The starting design is a nanobody (VHH) that sits against the UPF0235 protein DPC56_07235 from Methanobacteriales, touching it with all three CDR loops. All structures and binding outcomes here are computed estimates of the interface, and none has been tested by experiment.

Target sequence: MGIREDSDGVLVDIEVSVGSSKFEIGDYNPWRERLEVKVKSPPSKGKANKELIKEFSNIFEKEVKIIHGIKSPYKTLRIKKINKSDFIKKLKLEKVIKRGSA

Starting nanobody: EVQLVESGGGLVQPGGSLRLSCAASGRISDIYIMAWYRQAPGKGRELVAGITDAGITKYADSVKGRFTISRDNAKNTLYLQMNSLRPEDTAVYYCAARGYSSPPVPGEEGRPYDYWGQGTLVTVSS

Residues are numbered sequentially along each chain, not by an antibody scheme, and belong to the binder unless marked as the target's. The site centres on the target loop P30 to R32 and the adjoining E33. Binder residues Y32, I33, T52 and K58 gather around target P30 and W31, while R98 and R111 form salt bridges with target E33. D53 and A54 rest against target K98, and CDR3 extends to target M1, R4, Y74 and R99. Each variant is compared with its parent, the best design up to that point.

The first variant swaps P to R at position 106 and R to I at position 111. P106 has no stable contact, whereas R111 pairs with target E33, hydrogen-bonds to the target backbone and lies near the like-charged target R34. Predicted affinity rises, and both swaps are carried forward. I111 lies against target R32 and E33, R106 grazes target R34, I33 reaches target P30, and the V105 backbone bonds to target R34. Relief of charge repulsion at 111 may contribute, although neither swap is tested alone.

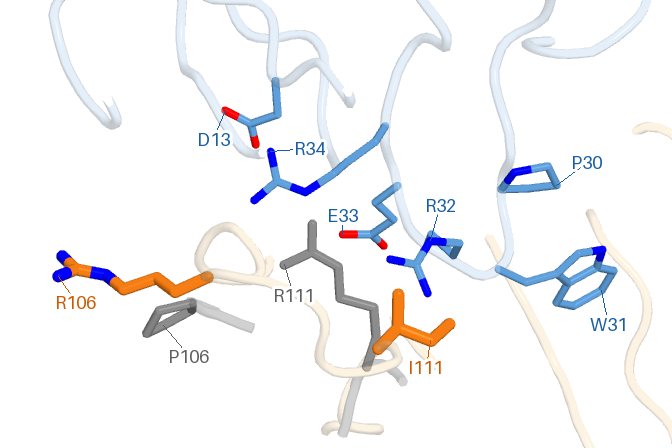
Swaps R to I at 111 and P to R at 106 near target R32, E33 and R34, with old side chains gray, new ones orange and target residues blue. In every panel, a dashed line is a polar contact in that particular model; the discussion ignores those that don't recur across predictions.

The next variant combines D to W at position 30, which has no lasting contact, with I to H at position 111, which rests on target R32 and E33. Predicted affinity falls sharply. The binder shifts, W30 meets target A102, H111 loses touch, and the backbone bonds from V105 and G107 to target R34 disappear. Either swap could drive the movement.

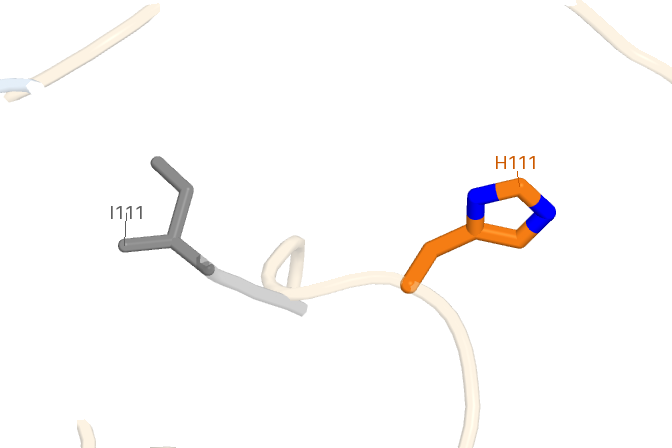
I to H at 111, with parent and variant superimposed.

T to L at position 52 is paired with G to M at position 107. T52 sits against target P30 and W31, and the G107 backbone bonds to target R34. The result is a large fall in predicted affinity, with no reliable placement of the binder. One or both sites may lack room for a larger side chain.

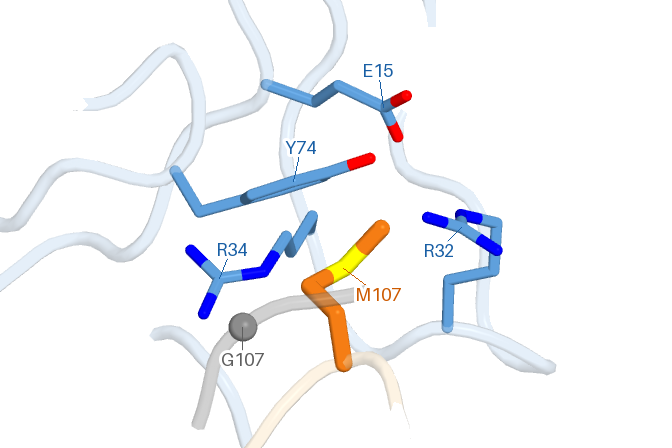
G to M at 107, overlaid on the parent's pose near target R32, R34 and Y74.

Another variant swaps E to P at position 108 and I to Y at position 111. E108 hydrogen-bonds to target R32 and Y74, and I111 contacts target R32 and E33. Predicted affinity drops steeply. Neither new residue holds a contact, and backbone bonds to target M1 and R34 are lost, suggesting a wider disturbance of CDR3.

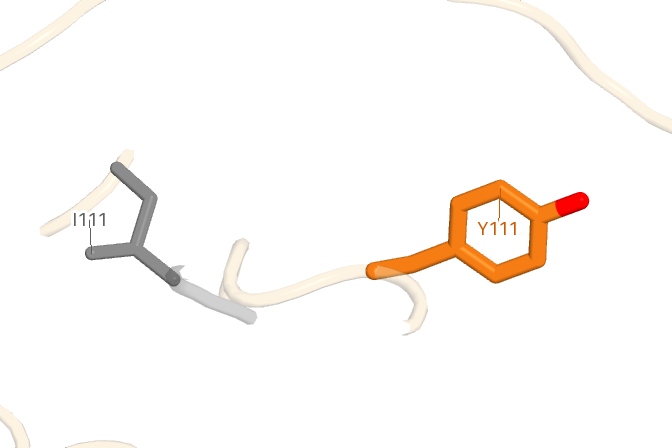
I to Y at 111, with parent and variant superimposed.

Y to E at position 32 comes with E to D at position 108. The Y32 ring leans on target M1 and P30, while E108 engages target R32 and Y74. Predicted affinity falls far below the parent's, and no dependable pose emerges. A carboxylate is plausibly a poor substitute for a ring against these nonpolar neighbours.

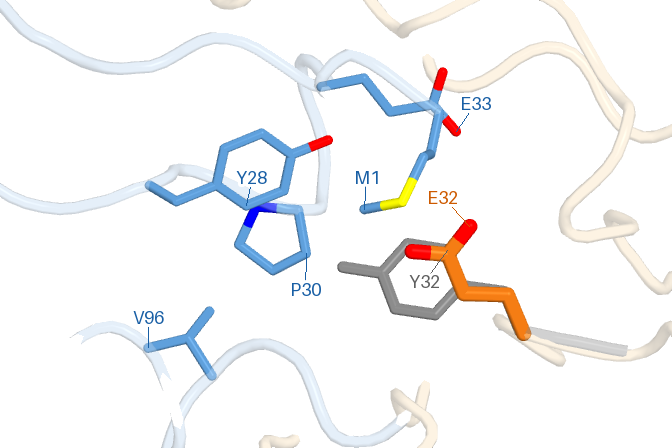
Y to E at 32, overlaid on the parent's pose near target M1, P30 and E33.

E to D at position 108, beside target R32 and Y74, recurs with Y to F at position 113, which only brushes target W31. Predicted affinity is essentially unchanged, and the parent is retained. D108 stays against target Y74 without the hydrogen bonds, and F113 makes no stable contact. Those bonds appear dispensable, which points to position 32 as the likelier cause of the preceding fall.

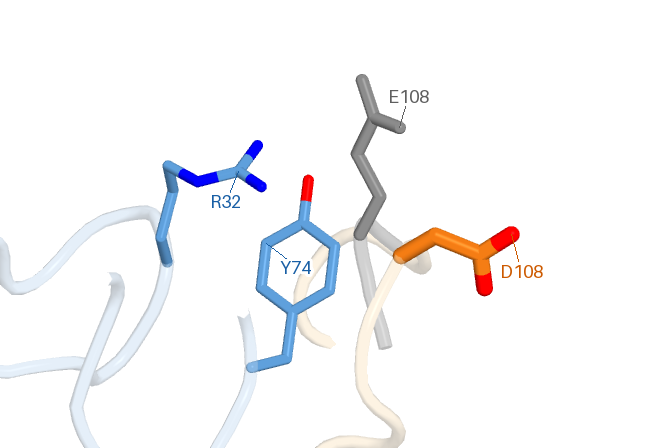
E to D at 108, with target R32 and Y74.

In CDR2, G to L at position 50 accompanies A to E at position 54. G50 lightly touches target W31, as A54 does target K95, V96 and K98. A large loss of predicted affinity follows, leaving the pose uncertain. Crowding may outweigh any attraction between the glutamate and the target lysines.

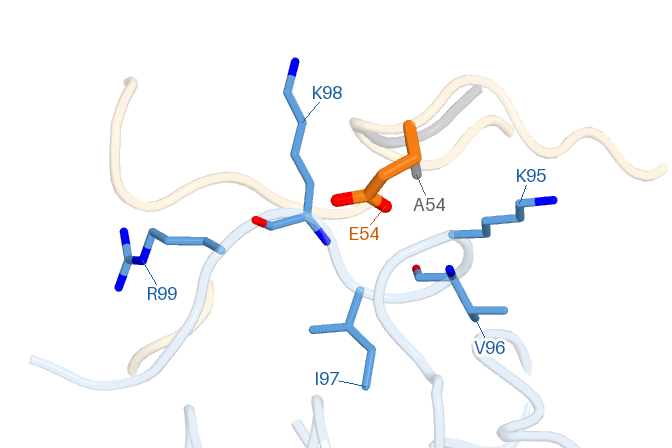
A to E at 54, overlaid on the parent's pose near target K95, V96 and K98.

The following variant swaps Y to L at position 100 and E to L at position 108. Y100 contacts and hydrogen-bonds to target M1 and R99, and E108 bonds to target R32 and Y74. Predicted affinity falls heavily. The binder cannot be placed reliably, so the contacts offer no explanation.

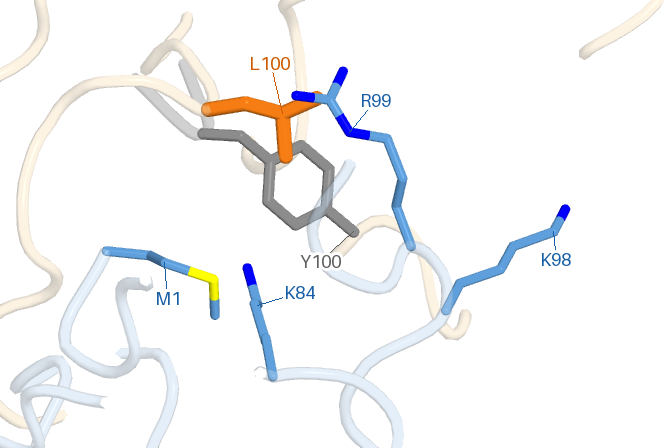
Y to L at 100, overlaid on the parent's pose near target M1 and R99.

G to A at position 50 and R to Y at position 106 replace residues that skim target W31 and R34, respectively. Predicted affinity holds about level, and neither swap is kept. A50 settles against target W31 and Y106 against target H68, but I33 loses target P30, perhaps offsetting the gains.

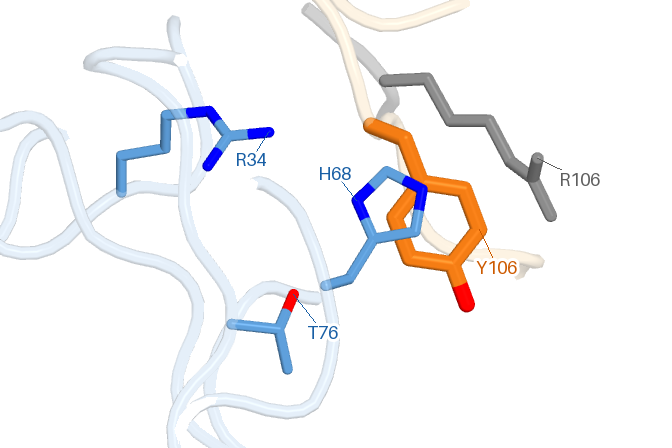
R to Y at 106, with target R34, H68 and T76.

K to I at position 58 is combined with Y to W at position 100. K58 lies along target W31, and Y100 spans target M1 and R99. Predicted affinity is much lower, with no trustworthy pose. The branched isoleucine may fit target W31 less well than a flexible lysine, or the indole at 100 may be too bulky.

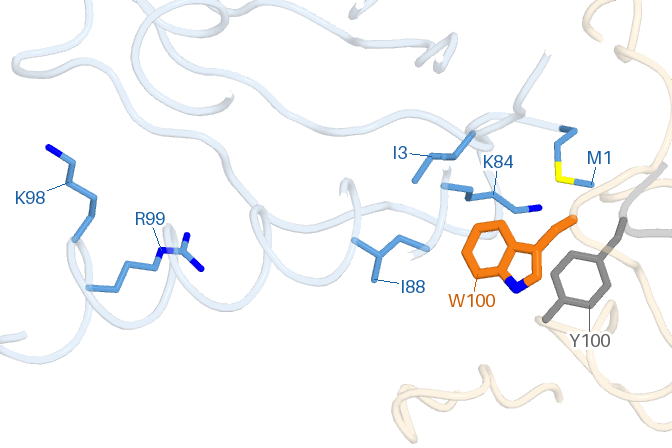
Y to W at 100, with target M1, K98 and R99.

Next come K to N at position 58, against target W31, and R to Y at position 98, the salt-bridge partner of target E33. Predicted affinity falls markedly. In a shifted pose, N58 still meets target W31 and Y98 only grazes target K98. Y100 leaves target M1, and I56 moves from target V96 to target D27 and N29. Losing the salt bridge probably helps unseat the binder.

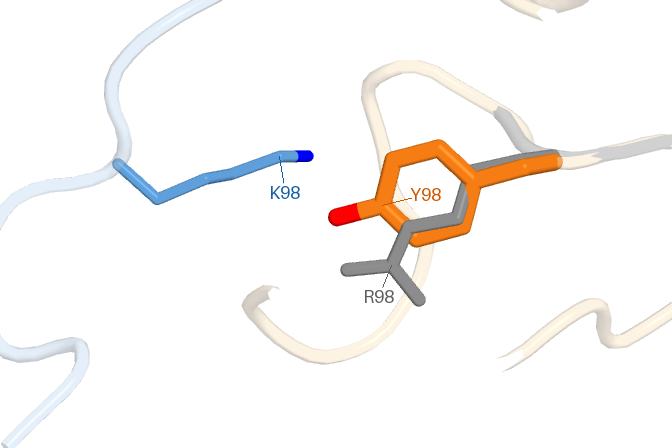
R to Y at 98 near target K98, with parent and variant superimposed.

Y to R at position 32 and T to Q at position 52 alter two neighbours of target P30, which also touch target M1 and W31, respectively. There is a steep fall in predicted affinity, and the pose is unresolved. Long polar side chains may be ill suited to this largely nonpolar patch.

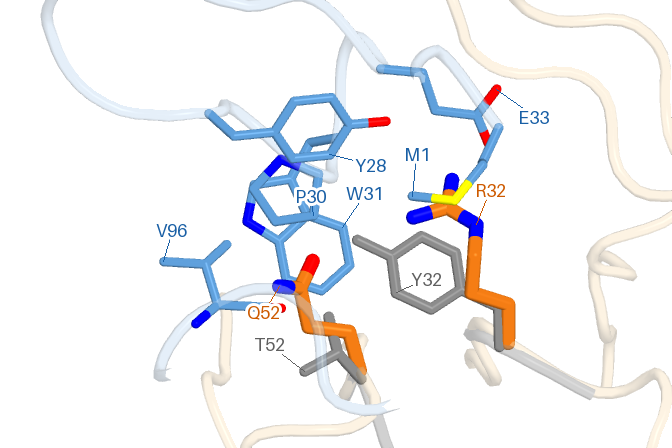
Y to R at 32 and T to Q at 52, overlaid on the parent's pose near target M1, P30 and W31.

D to E at position 53 joins K to T at position 58, replacing residues that rest on target K98 and W31, respectively. Predicted affinity drops greatly, and no credible pose is found. Threonine may be too short to cover the target tryptophan, though the longer acid could also be responsible.

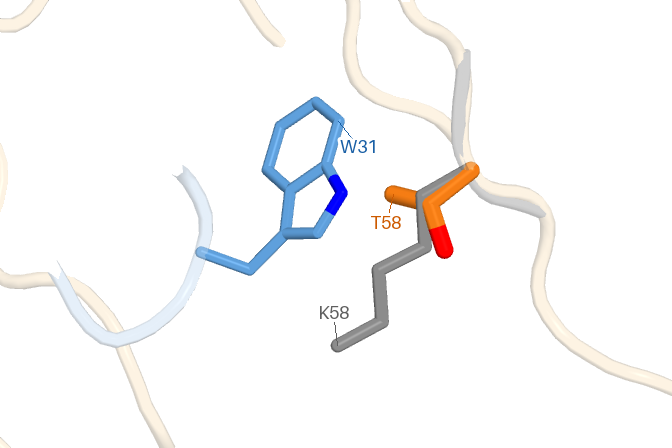
K to T at 58, overlaid on the parent's pose near target W31.

Another variant carries T to W at position 57 and V to K at position 105. T57 just reaches target W31, and the V105 backbone bonds to target R34. Predicted affinity falls a long way, without a settled pose. Positive charge near target R32 and R34 is one possible cause, and bulk at 57 is another.

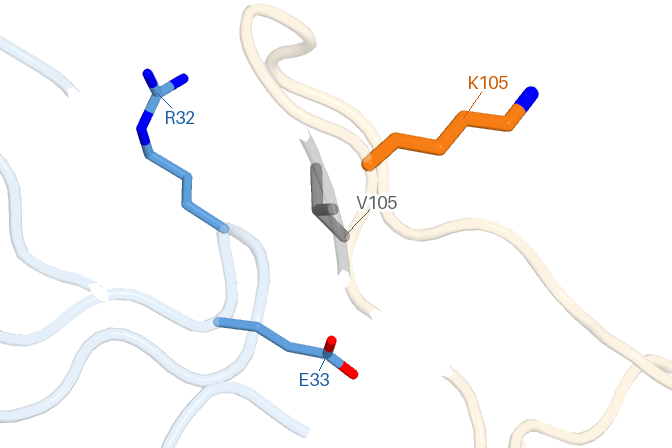
V to K at 105, overlaid on the parent's pose near target R32 and E33.

S to F at position 29 is tested with S to G at position 102. In the parent, S29 has no persistent contact and S102 scarcely meets target M1. Predicted affinity declines sharply, and the binder's placement is unreliable. Such sparse contacts do not account for the loss.

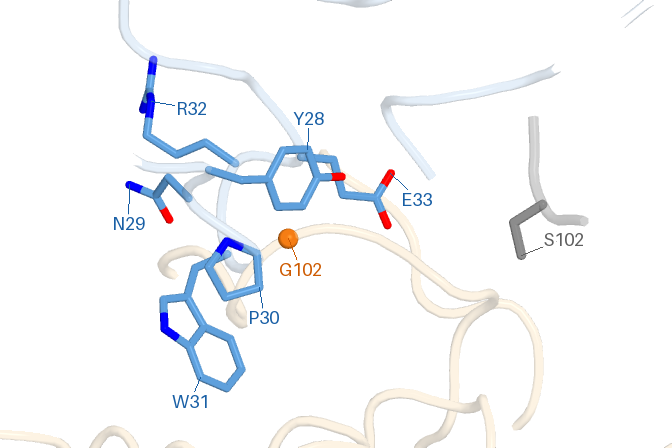
S to G at 102, overlaid on the parent's pose near target Y28 to E33.

Y to I at position 100 is paired with E to G at position 108. Y100 engages target M1 and R99, and E108 engages target R32 and Y74. Predicted affinity rises, making this variant the parent. I100 keeps contact with target M1, and G108 keeps the backbone bond to target R32. New hydrogen bonds link Y32 to target E33, the R106 backbone to target R34, and the I111 backbone to that of target W31, while I56 loses target V96. Glycine may let CDR3 settle closer, but the two swaps cannot be separated.

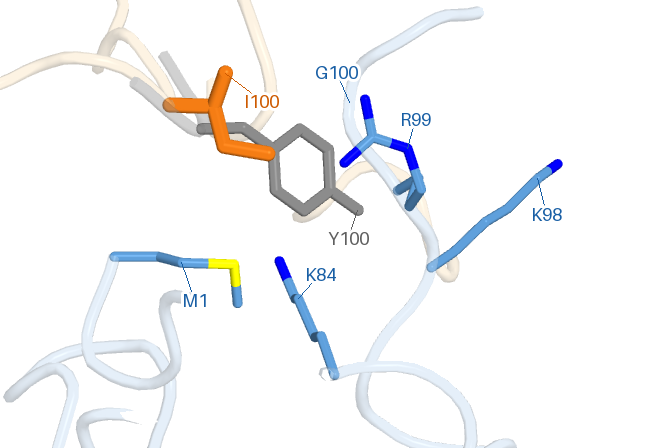
Y to I at 100, with target M1, K98 and R99.

On this parent, A to V at position 54 accompanies G to P at position 108. A54 rests on target V96, and the G108 backbone bonds to target R32. Predicted affinity falls. V54 adds target K98 and P108 adds target Y74, with further contacts from I56 and I100, but R106 and G107 lose their backbone bonds to target R34. A stiffer loop may cost more than the extra packing returns.

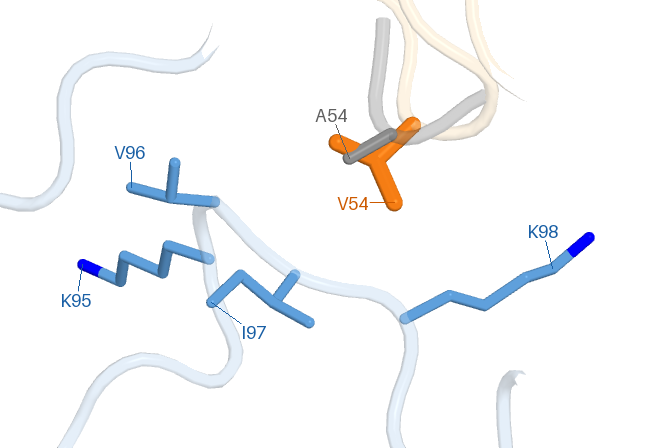
A to V at 54, with target K95 to K98.

V to P at position 105 and G to P at position 108 change residues whose backbones bond to target R34 and R32, respectively. The fall in predicted affinity is large, and no clear pose remains. Two prolines probably restrict the loop shape that these bonds require.

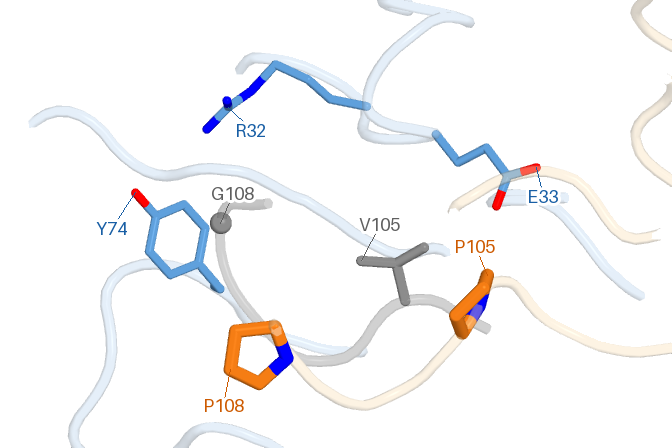
V to P at 105 and G to P at 108, overlaid on the parent's pose near target R32, E33 and Y74.

P to E at position 104 is combined with R to Y at position 106. P104 lies against target R4, while R106 touches target H68 and bonds through its backbone to target R34. Predicted affinity falls severely, and the pose is undetermined. Tyrosine at 106 is tolerated in the earlier parent, so loss of the loop-shaping proline is the likelier cause, though the backgrounds differ.

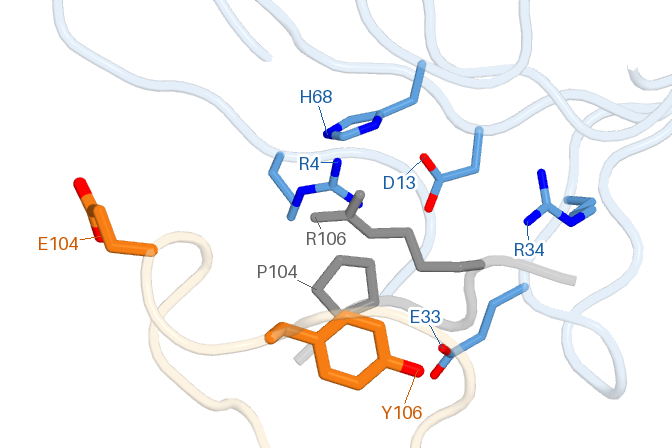
R to Y at 106 and P to E at 104, overlaid on the parent's pose near target R4, R34 and H68.

The best design overall carries Y to I at position 100, P to R at position 106, E to G at position 108 and R to I at position 111. Its predicted affinity is far above that of the start, and its interface is modelled with moderate confidence.

Final nanobody: EVQLVESGGGLVQPGGSLRLSCAASGRISDIYIMAWYRQAPGKGRELVAGITDAGITKYADSVKGRFTISRDNAKNTLYLQMNSLRPEDTAVYYCAARGISSPPVRGGEGIPYDYWGQGTLVTVSS

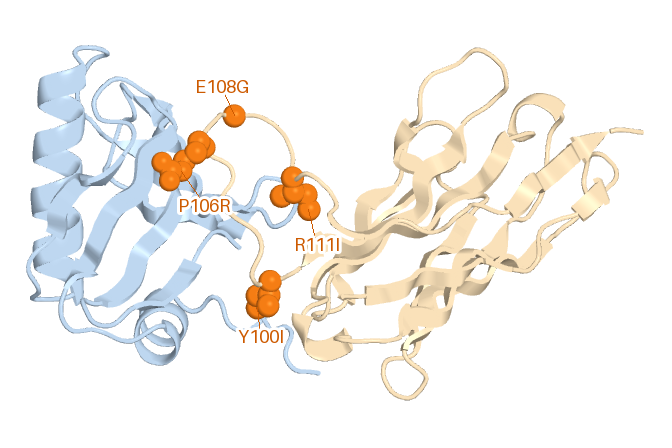
The whole final complex, with the target pale blue, the binder pale orange and side chains that differ from the start as orange spheres.

For this target, the predictions favor a binder that surrounds target P30 and W31 with compact I33 and T52 and the long chain of K58, and meets target E33 with a positive R98 and a hydrogen-bonding Y32. At the edges, they favor D53 against target K98, a small A54 against target V96, and P104 against target R4. In CDR3 they favor isoleucine at 100 against target M1, isoleucine at 111 against target W31 to E33, and glycine at 108, with the backbone of positions 105 to 108 bonding to target R34 and R32.

Because the swaps come in pairs, these preferences for single positions remain inferences. The predictions disfavor variants with rings at 111, charges at 32, larger residues at 52 or 107, proline at 105 or 108, or replacements of K58, R98 or P104. Added side-chain contact appears to be worth less than a CDR3 whose backbone stays within reach of the target's arginines.